# Designing a minibinder against a Desulfovibrionales response regulator

Our target was a response regulator from Desulfovibrionales, possibly a single domain of it: MDAINVLLIDDEEAFVTTLQERLELRGLNARVALDGRTGLQMIEADPPDVVVLDLRMPGISGTDVLRRIRAQWPGMPVIMLSGHGSDQDFESCMNLGASVYHKKPLDIAVLLESILSVVQGPVPTL

We began with this 75-residue minibinder: MDELRRAIRRAVEEVLEEEGRDASFEFVFEEVYRRALRLGFPVDRKEVRDRVHVYMAFSDGDFDDIEEILRRRYR

Here is the predicted structure of the unmutated complex.
């Protein structure tokens, strides 16, 4: 069974490259895009199993990227990350079709559980 | 340097405890950087900035893998 392919789209290089390395230590394949346009190009060239997408980025925003993913790849799960998101940001992302929304600071175990869930289907809850 | 990394990590926690967990990254970074200089560490401003950003961005409490990643990055 091949490892899960994750695309991380986030303009904060220190964070996203650290997250990439942490996910790879846990057996996932992780690629990084430092902006939304690059992320969309990478999805088109080699679709991942899941996208982890930062909400606030300069240039094309996280919500614009999410909208385009939902329009062009409706089966691709998107997990949103937000450094300081409002309840309105959460509602907007979920209404646009995000699979999961997490606030930073990020617990890697919670993110990994979400990745496994959206790729492999729902896991039983307690 | 283990002394430097422990000092930066401690300073981040101290500043967040003093100012609140919602303190801005820029405020926390500048304060941590100032404290590192005062203690006499041979600090690189980009390394401190990146470490502060990473320490503030993760909450899982086990930073051993983060510290190894950062050690290799800034050796």
């Amino acid at each position: 069974m091949d490892a899960i392919n994750v695309l991380l789209i986030d303009d904060e290089e220190a964070f996203v490259t650290t997250l990439q390395e942490r996910l790879e230590l846990r057996g996932l394949n992780a690629r990084v895009a430092l902006d939304g346009r690059t992320g969309l190009q990478m999805i088109e060239a080699d679709p991942p199993d899941v996208v982890v997408l930062d909400l606030r980025m300069p240039g094309i925003s996280g919500t614009d990227v999410l909208r385009r993913i939902r329009a062009q790849w409706p089966g691709m799960p998107v997990i949103m990350l937000s450094g300081h998101g409002s309840d309105q940001d959460f509602e907007s992302c979920m209404n646009l079709g995000a699979s999961v929304y997490h606030k930073k600071p990020l617990d890697i175990a919670v993110l990994l559980e979400s990745i496994l869930s959206v790729v492999q289907g729902p896991v039983p809850t307690l | 340097m283990d002394e430097l990394r422990r000092a930066i990590r401690r300073a981040v926690e101290e500043v967040l405890e003093e100012e609140g967990r919602d303190a801005s990254f820029e405020f926390v970074f500048e304060e941590v950087y100032r404290r590192a200089l005062r203690l006499g560490f041979p600090v690189d401003r980009k390394e401190v900035r990146d470490r502060v950003h990473v320490y503030m961005a993760f909450s899982d409490g086990d930073f051993d893998d983060i510290e190894e990643i950062l050690r290799r990055r800034y050796r």

Every structure and outcome here came from computation, not from measurement.

## The binder's loop and helix 3

Our first variant, Phe58→Val/Asp60→Asn, ranked far worse than the starting design, our initial baseline. From the binder's loop, Phe58 had nestled against the target's Phe15, Thr18, Leu19, Arg22 and Leu106, while Asp60 had formed a salt bridge with Arg22. The variant could not be placed reliably, perhaps because it lost both an aromatic anchor and a complementary charge.

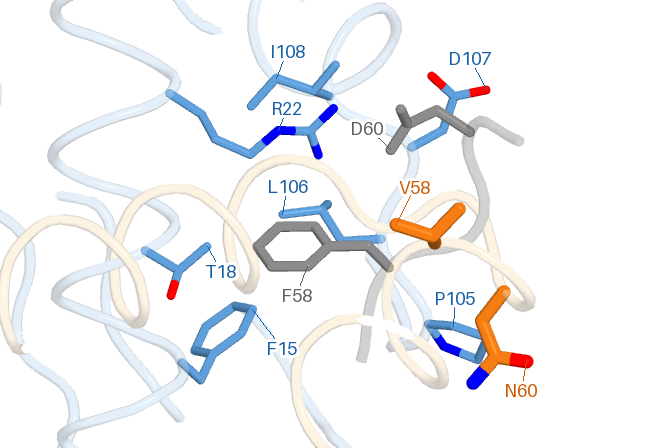
Phe58→Val/Asp60→Asn is overlaid on the baseline pose, with old side chains gray, new ones orange and target residues, including Phe15, Arg22 and Leu106, blue. In every panel, a dashed line is a polar contact in that particular model; the text counts only contacts that most of the models share.

Asp50→Leu/His53→Arg/Ala57→Phe/Ser59→Leu also ranked far worse. Along helix 3, Asp50, His53 and Ala57 had met the target's Ala14, Glu12 and Phe15, respectively, and the loop's Ser59 had hydrogen-bonded to the target backbone. Larger side chains may have crowded this close approach, but no dependable complex emerged.

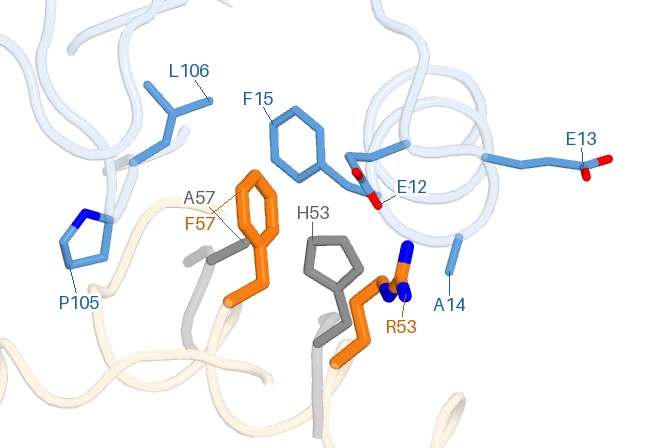
Ala57→Phe and His53→Arg are superimposed on the baseline pose near target Glu12, Phe15 and Pro105.

With Asp50→Glu/Ala57→Arg, the design ranked worse. Glu50 still touched target Ala14. Arg57 kept the backbone hydrogen bond to target Leu106 and gained a salt bridge to Glu12, but also approached the target's positive Lys104. That repulsion may have outweighed the new attraction.

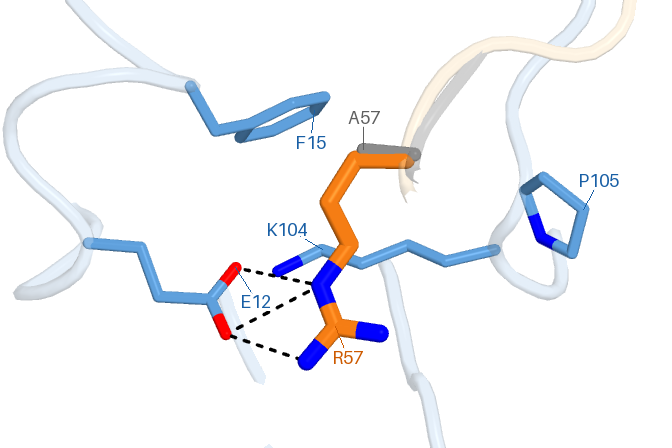
Ala57→Arg appears with target Glu12, Phe15, Lys104 and Pro105.

Next came Val54→Leu/Met56→Gln/Ala57→Leu/Arg73→Lys, which ranked far worse. Val54 had rested on target Ala14 and Thr18, Met56 had grazed Pro105, and Arg73, on helix 4, had made polar contacts with Thr17, Thr18 and Glu21. The new pose was uncertain; extra bulk on helix 3 or the loss of arginine's hydrogen-bonding reach could have contributed.

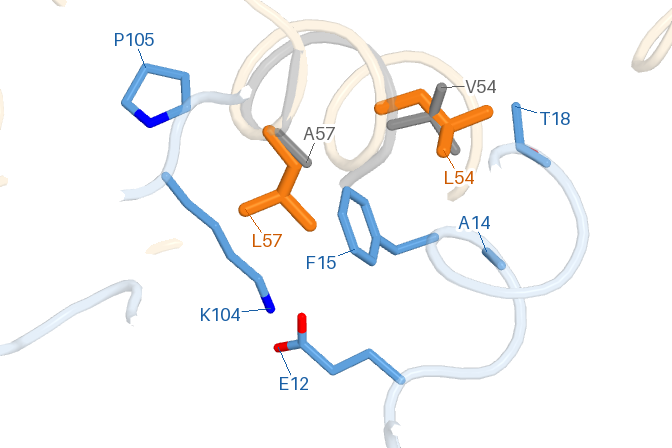
Ala57→Leu and Val54→Leu are shown beside target Ala14, Phe15 and Thr18.

Leu39→Glu/Ala57→Leu/Phe58→Ala/Ser59→Ala likewise ranked far worse, with no trustworthy placement. Leu39, on helix 2, had made no lasting target contact. The other mutations enlarged the side chain facing target Phe15 and stripped the loop of its ring and hydroxyl, plausibly disrupting both packing and hydrogen bonds.

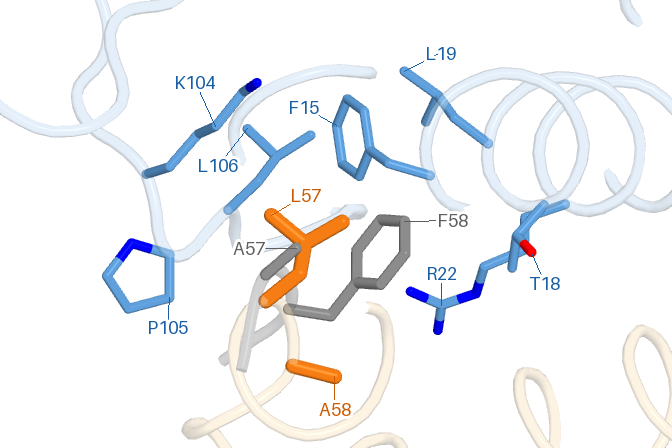
Ala57→Leu and Phe58→Ala are laid over the baseline pose by target Phe15, Leu19 and Leu106.

## The acidic residues facing the target's arginines

The variant Met56→Ala/Ser59→Met/Asp60→Leu/Leu70→Ile ranked far worse. Met56 and Leu70 had only brushed the target, whereas Ser59 had bonded to its backbone at Pro105 and Asp107, and Asp60 had paired with its Arg22. Hydrophobic side chains probably suited those polar sites poorly, although the new arrangement was unresolved.

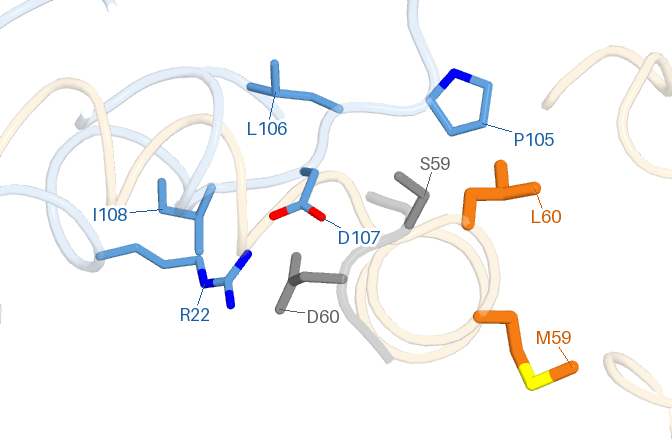
Asp60→Leu and Ser59→Met are overlaid on the baseline pose near target Arg22, Pro105 and Asp107.

Ser59→Ala/Asp60→Ile/Asp62→Phe/Asp65→Tyr ranked far worse too, and found no convincing pose. Asp65, on helix 4, had bridged to the target's Arg22 and Arg26, with the loop's Asp62 at the fringe. Removing three acids along with the serine hydroxyl likely spoiled the polar match.

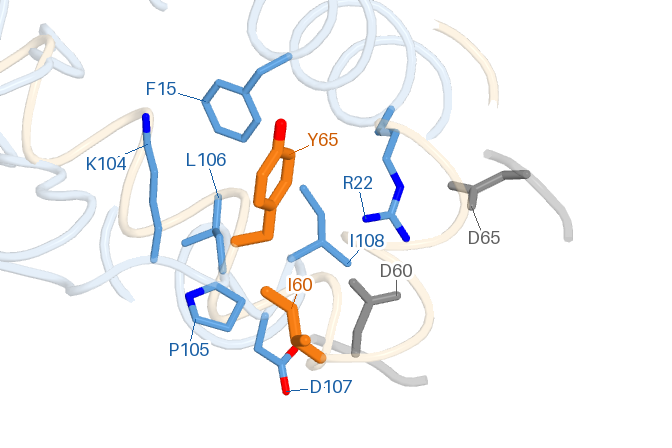
Asp65→Tyr and Asp60→Ile are placed on the baseline pose with target Arg22, Asp107 and Ile108.

What about His53→Tyr/Asp60→Glu? It ranked about level, so the baseline stayed. Tyr53 gave up histidine's hydrogen bond to target Glu12 but lay against both Glu12 and Phe15, and Glu60 preserved the bridge to Arg22. The binder's Arg49 and Arg72 gained salt bridges, while Ser59 lost its hydrogen bond to target Pro105. Gains and losses may have cancelled.

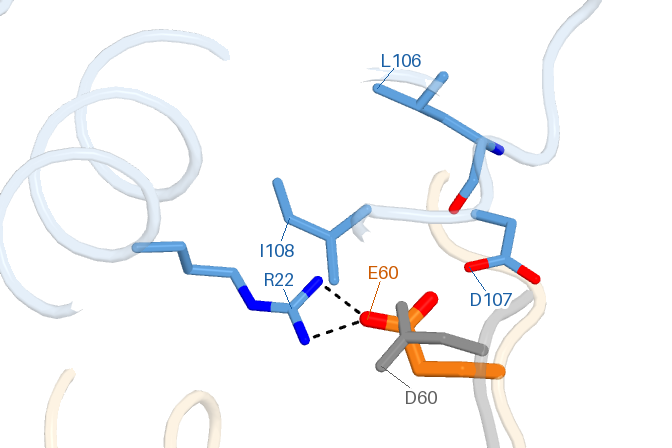
Asp60→Glu is shown among target Arg22, Leu106, Asp107 and Ile108.

Asp60→Gln/Asp65→Thr ranked far worse. Both replacements were polar, but neither could reproduce the aspartates' salt bridges to the target's arginines, and no reliable complex was predicted. This suggested that the patch needed negative charge, beyond polarity alone.

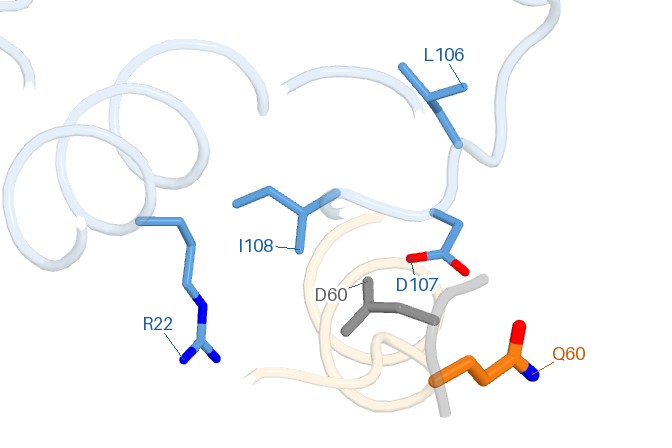
Asp60→Gln appears beside target Arg22, Asp107 and Ile108.

## Helices 3 and 4 on either side of the loop

His53→Lys/Ala57→Ser ranked better, and both mutations entered the baseline. Lys53 replaced a hydrogen bond to target Glu12 with a salt bridge. Ser57 remained small, keeping the contact with target Phe15 and the backbone bond to Leu106. The charge pair was a plausible source of the gain, but neither mutation was tested alone.

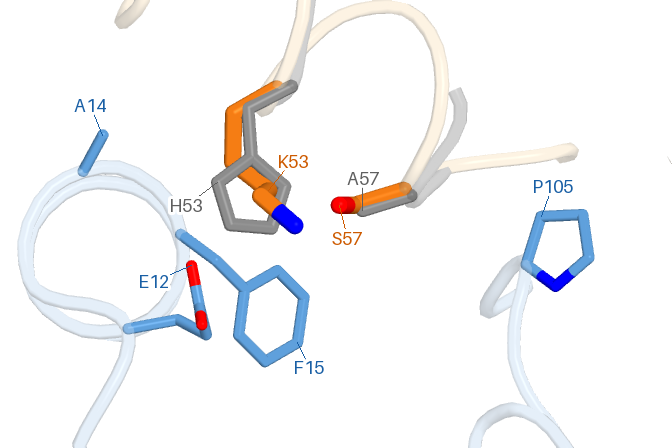
Ala57→Ser and His53→Lys are shown with target Glu12, Ala14, Phe15 and Pro105.

Against that baseline, Ser57→Arg/Phe58→Tyr/Asp65→Glu/Ile69→Asn ranked far worse. It returned arginine to position 57, added a hydroxyl to the closely packed ring, and made polar a helix 4 residue that had leaned on target Glu21 and Arg22. Any of these could have hurt, and the pose was too uncertain to tell us more.

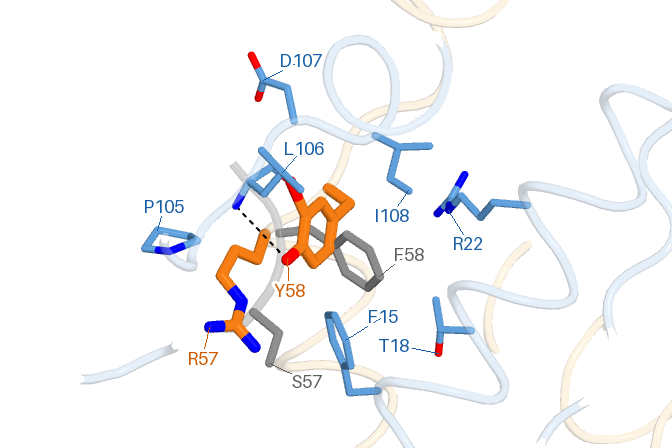
Phe58→Tyr and Ser57→Arg appear near target Phe15, Thr18, Arg22 and Leu106.

For Val54→Thr/Ser57→Tyr/Ser59→Tyr/Asp62→Gln, the ranking was again far worse, with no settled pose. Both serines had sat against the target backbone around Leu106, where tyrosines probably lacked room. Thr54 also brought a hydroxyl to where valine had met target Ala14 and Thr18.

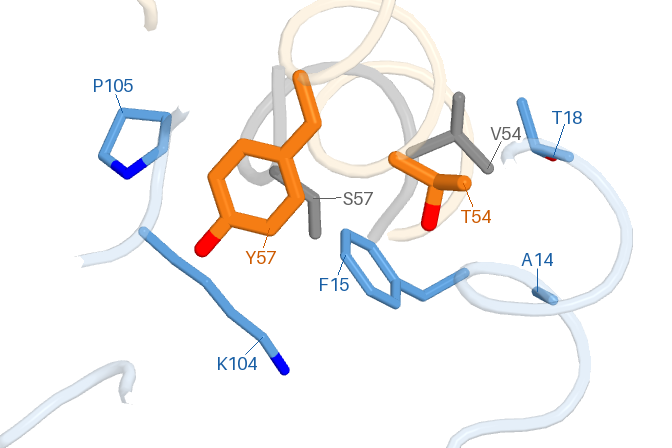
Ser57→Tyr and Val54→Thr are drawn with target Ala14, Phe15, Thr18 and Pro105.

Arg51→Met/Lys53→Leu/Asp62→Glu/Asp65→Glu ranked better, and all four were carried forward. Leu53 lost the salt bridge but lay against target Glu12 and Phe15, while the binder's Arg49 took over the pairing with Glu12. The longer Glu65 kept both arginine bridges and reached target Leu25. Met51 made no persistent contact, and Glu62 only skimmed the arginines. The binder's Asp60 and Arg73 also gained hydrogen bonds to the target backbone. Added packing with charge pairing preserved may explain the combined gain.

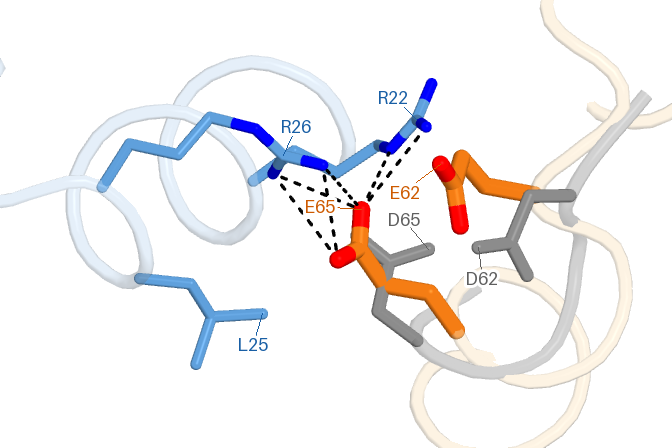
Asp65→Glu and Asp62→Glu are shown with target Arg22, Leu25 and Arg26.

## The polar contacts of the loop and helix 4

Ser59→Pro/Ile66→Val ranked far worse than this new baseline. Val66, on helix 4, still met target Arg22. Pro59 touched target Pro105 but, having neither a hydroxyl nor a backbone NH, lost serine's hydrogen bonds. Neighbouring Asp60 also lost its bridge to Arg22, suggesting a disturbed loop for which a new bridge from Glu62 to target Arg26 could not compensate.

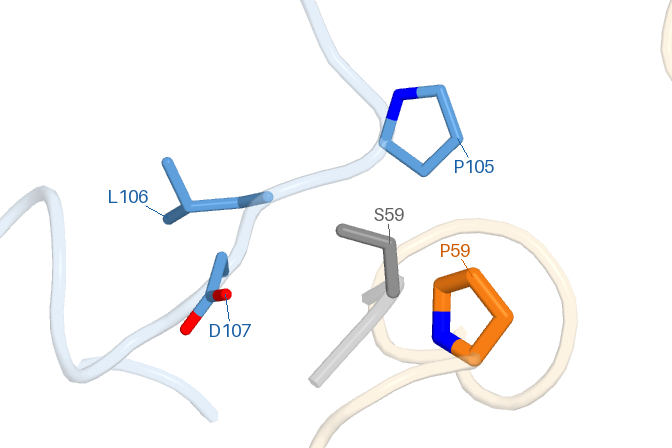
Ser59→Pro appears beside target Pro105, Leu106 and Asp107.

Then Asp50→Trp/Asp60→Thr/Glu65→Gln/Arg73→Gln ranked far worse. It removed the charges that had paired with target Arg22, Arg26 and Glu21, and put a large ring at the position facing Ala14. The lost salt bridges were a likely cause, though no credible pose was available to inspect.

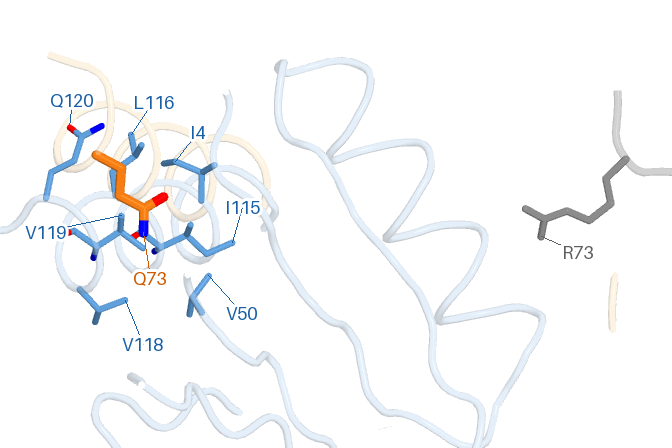
Arg73→Gln is overlaid on the baseline pose, with target residues including Ile4, Val50, Ile115 and Val119.

With Glu26→Asp/Ser59→Pro, the design ranked worse. Binder position 26, on helix 2, made no stable target contact before or after. Pro59 rested against target Pro105 and Leu106, but serine's hydrogen bonds and Asp60's bridge to Arg22 vanished again. The repeated pattern pointed toward proline as the problem.

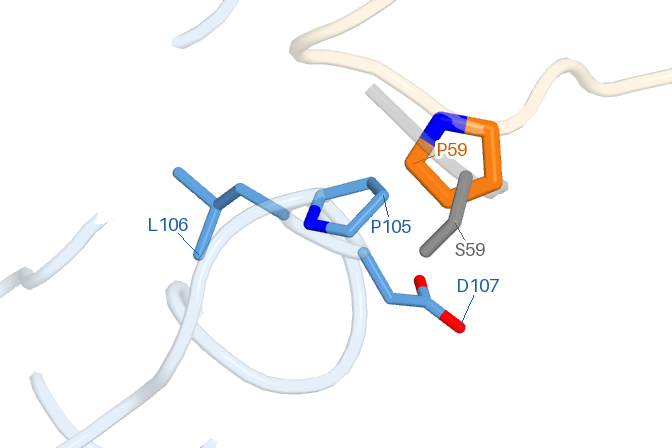
Ser59→Pro is drawn with target Pro105, Leu106 and Asp107.

## The interface as a whole

The best design carried Arg51→Met/His53→Leu/Ala57→Ser/Asp62→Glu/Asp65→Glu. It ranked far better than the start, and its interface was predicted with confidence.

Its sequence was: MDELRRAIRRAVEEVLEEEGRDASFEFVFEEVYRRALRLGFPVDRKEVRDMVLVYMSFSDGEFDEIEEILRRRYR

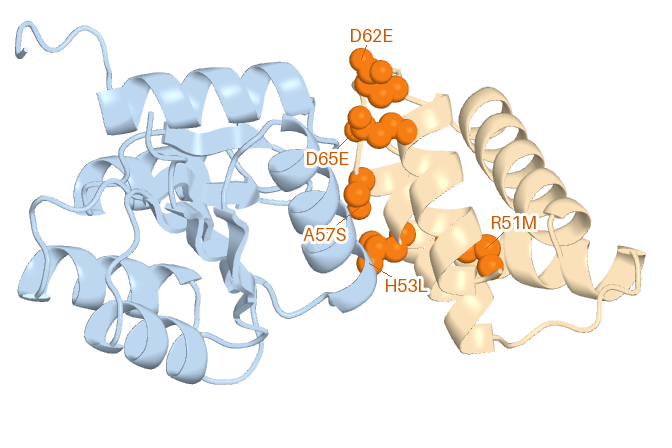
The whole final complex shows the target in pale blue, the binder in pale orange and the side chains changed from the start as orange spheres.

So what did this target want? Mutations always came in groups, so our lessons about single positions remain inferences. In the binder's loop, the predictions favored Phe58 against the target's Phe15, Leu19 and Leu106, flanked by a small residue at 57 and a serine at 59 bonding to the target backbone.

Around that core, they favored acids at binder positions 60 and 65 facing the target's arginines, and Arg73 facing its Thr17, Thr18 and Glu21. The binder's Val54, Ile66 and Ile69 supplied aliphatic packing. Position 53 was more permissive: lysine paired with target Glu12, while leucine reached Phe15 and left that pairing to Arg49.

The predictions argued against bulk at 57, replacing Phe58, proline or other substitutes for Ser59, and neutralizing the acids at 60 and 65.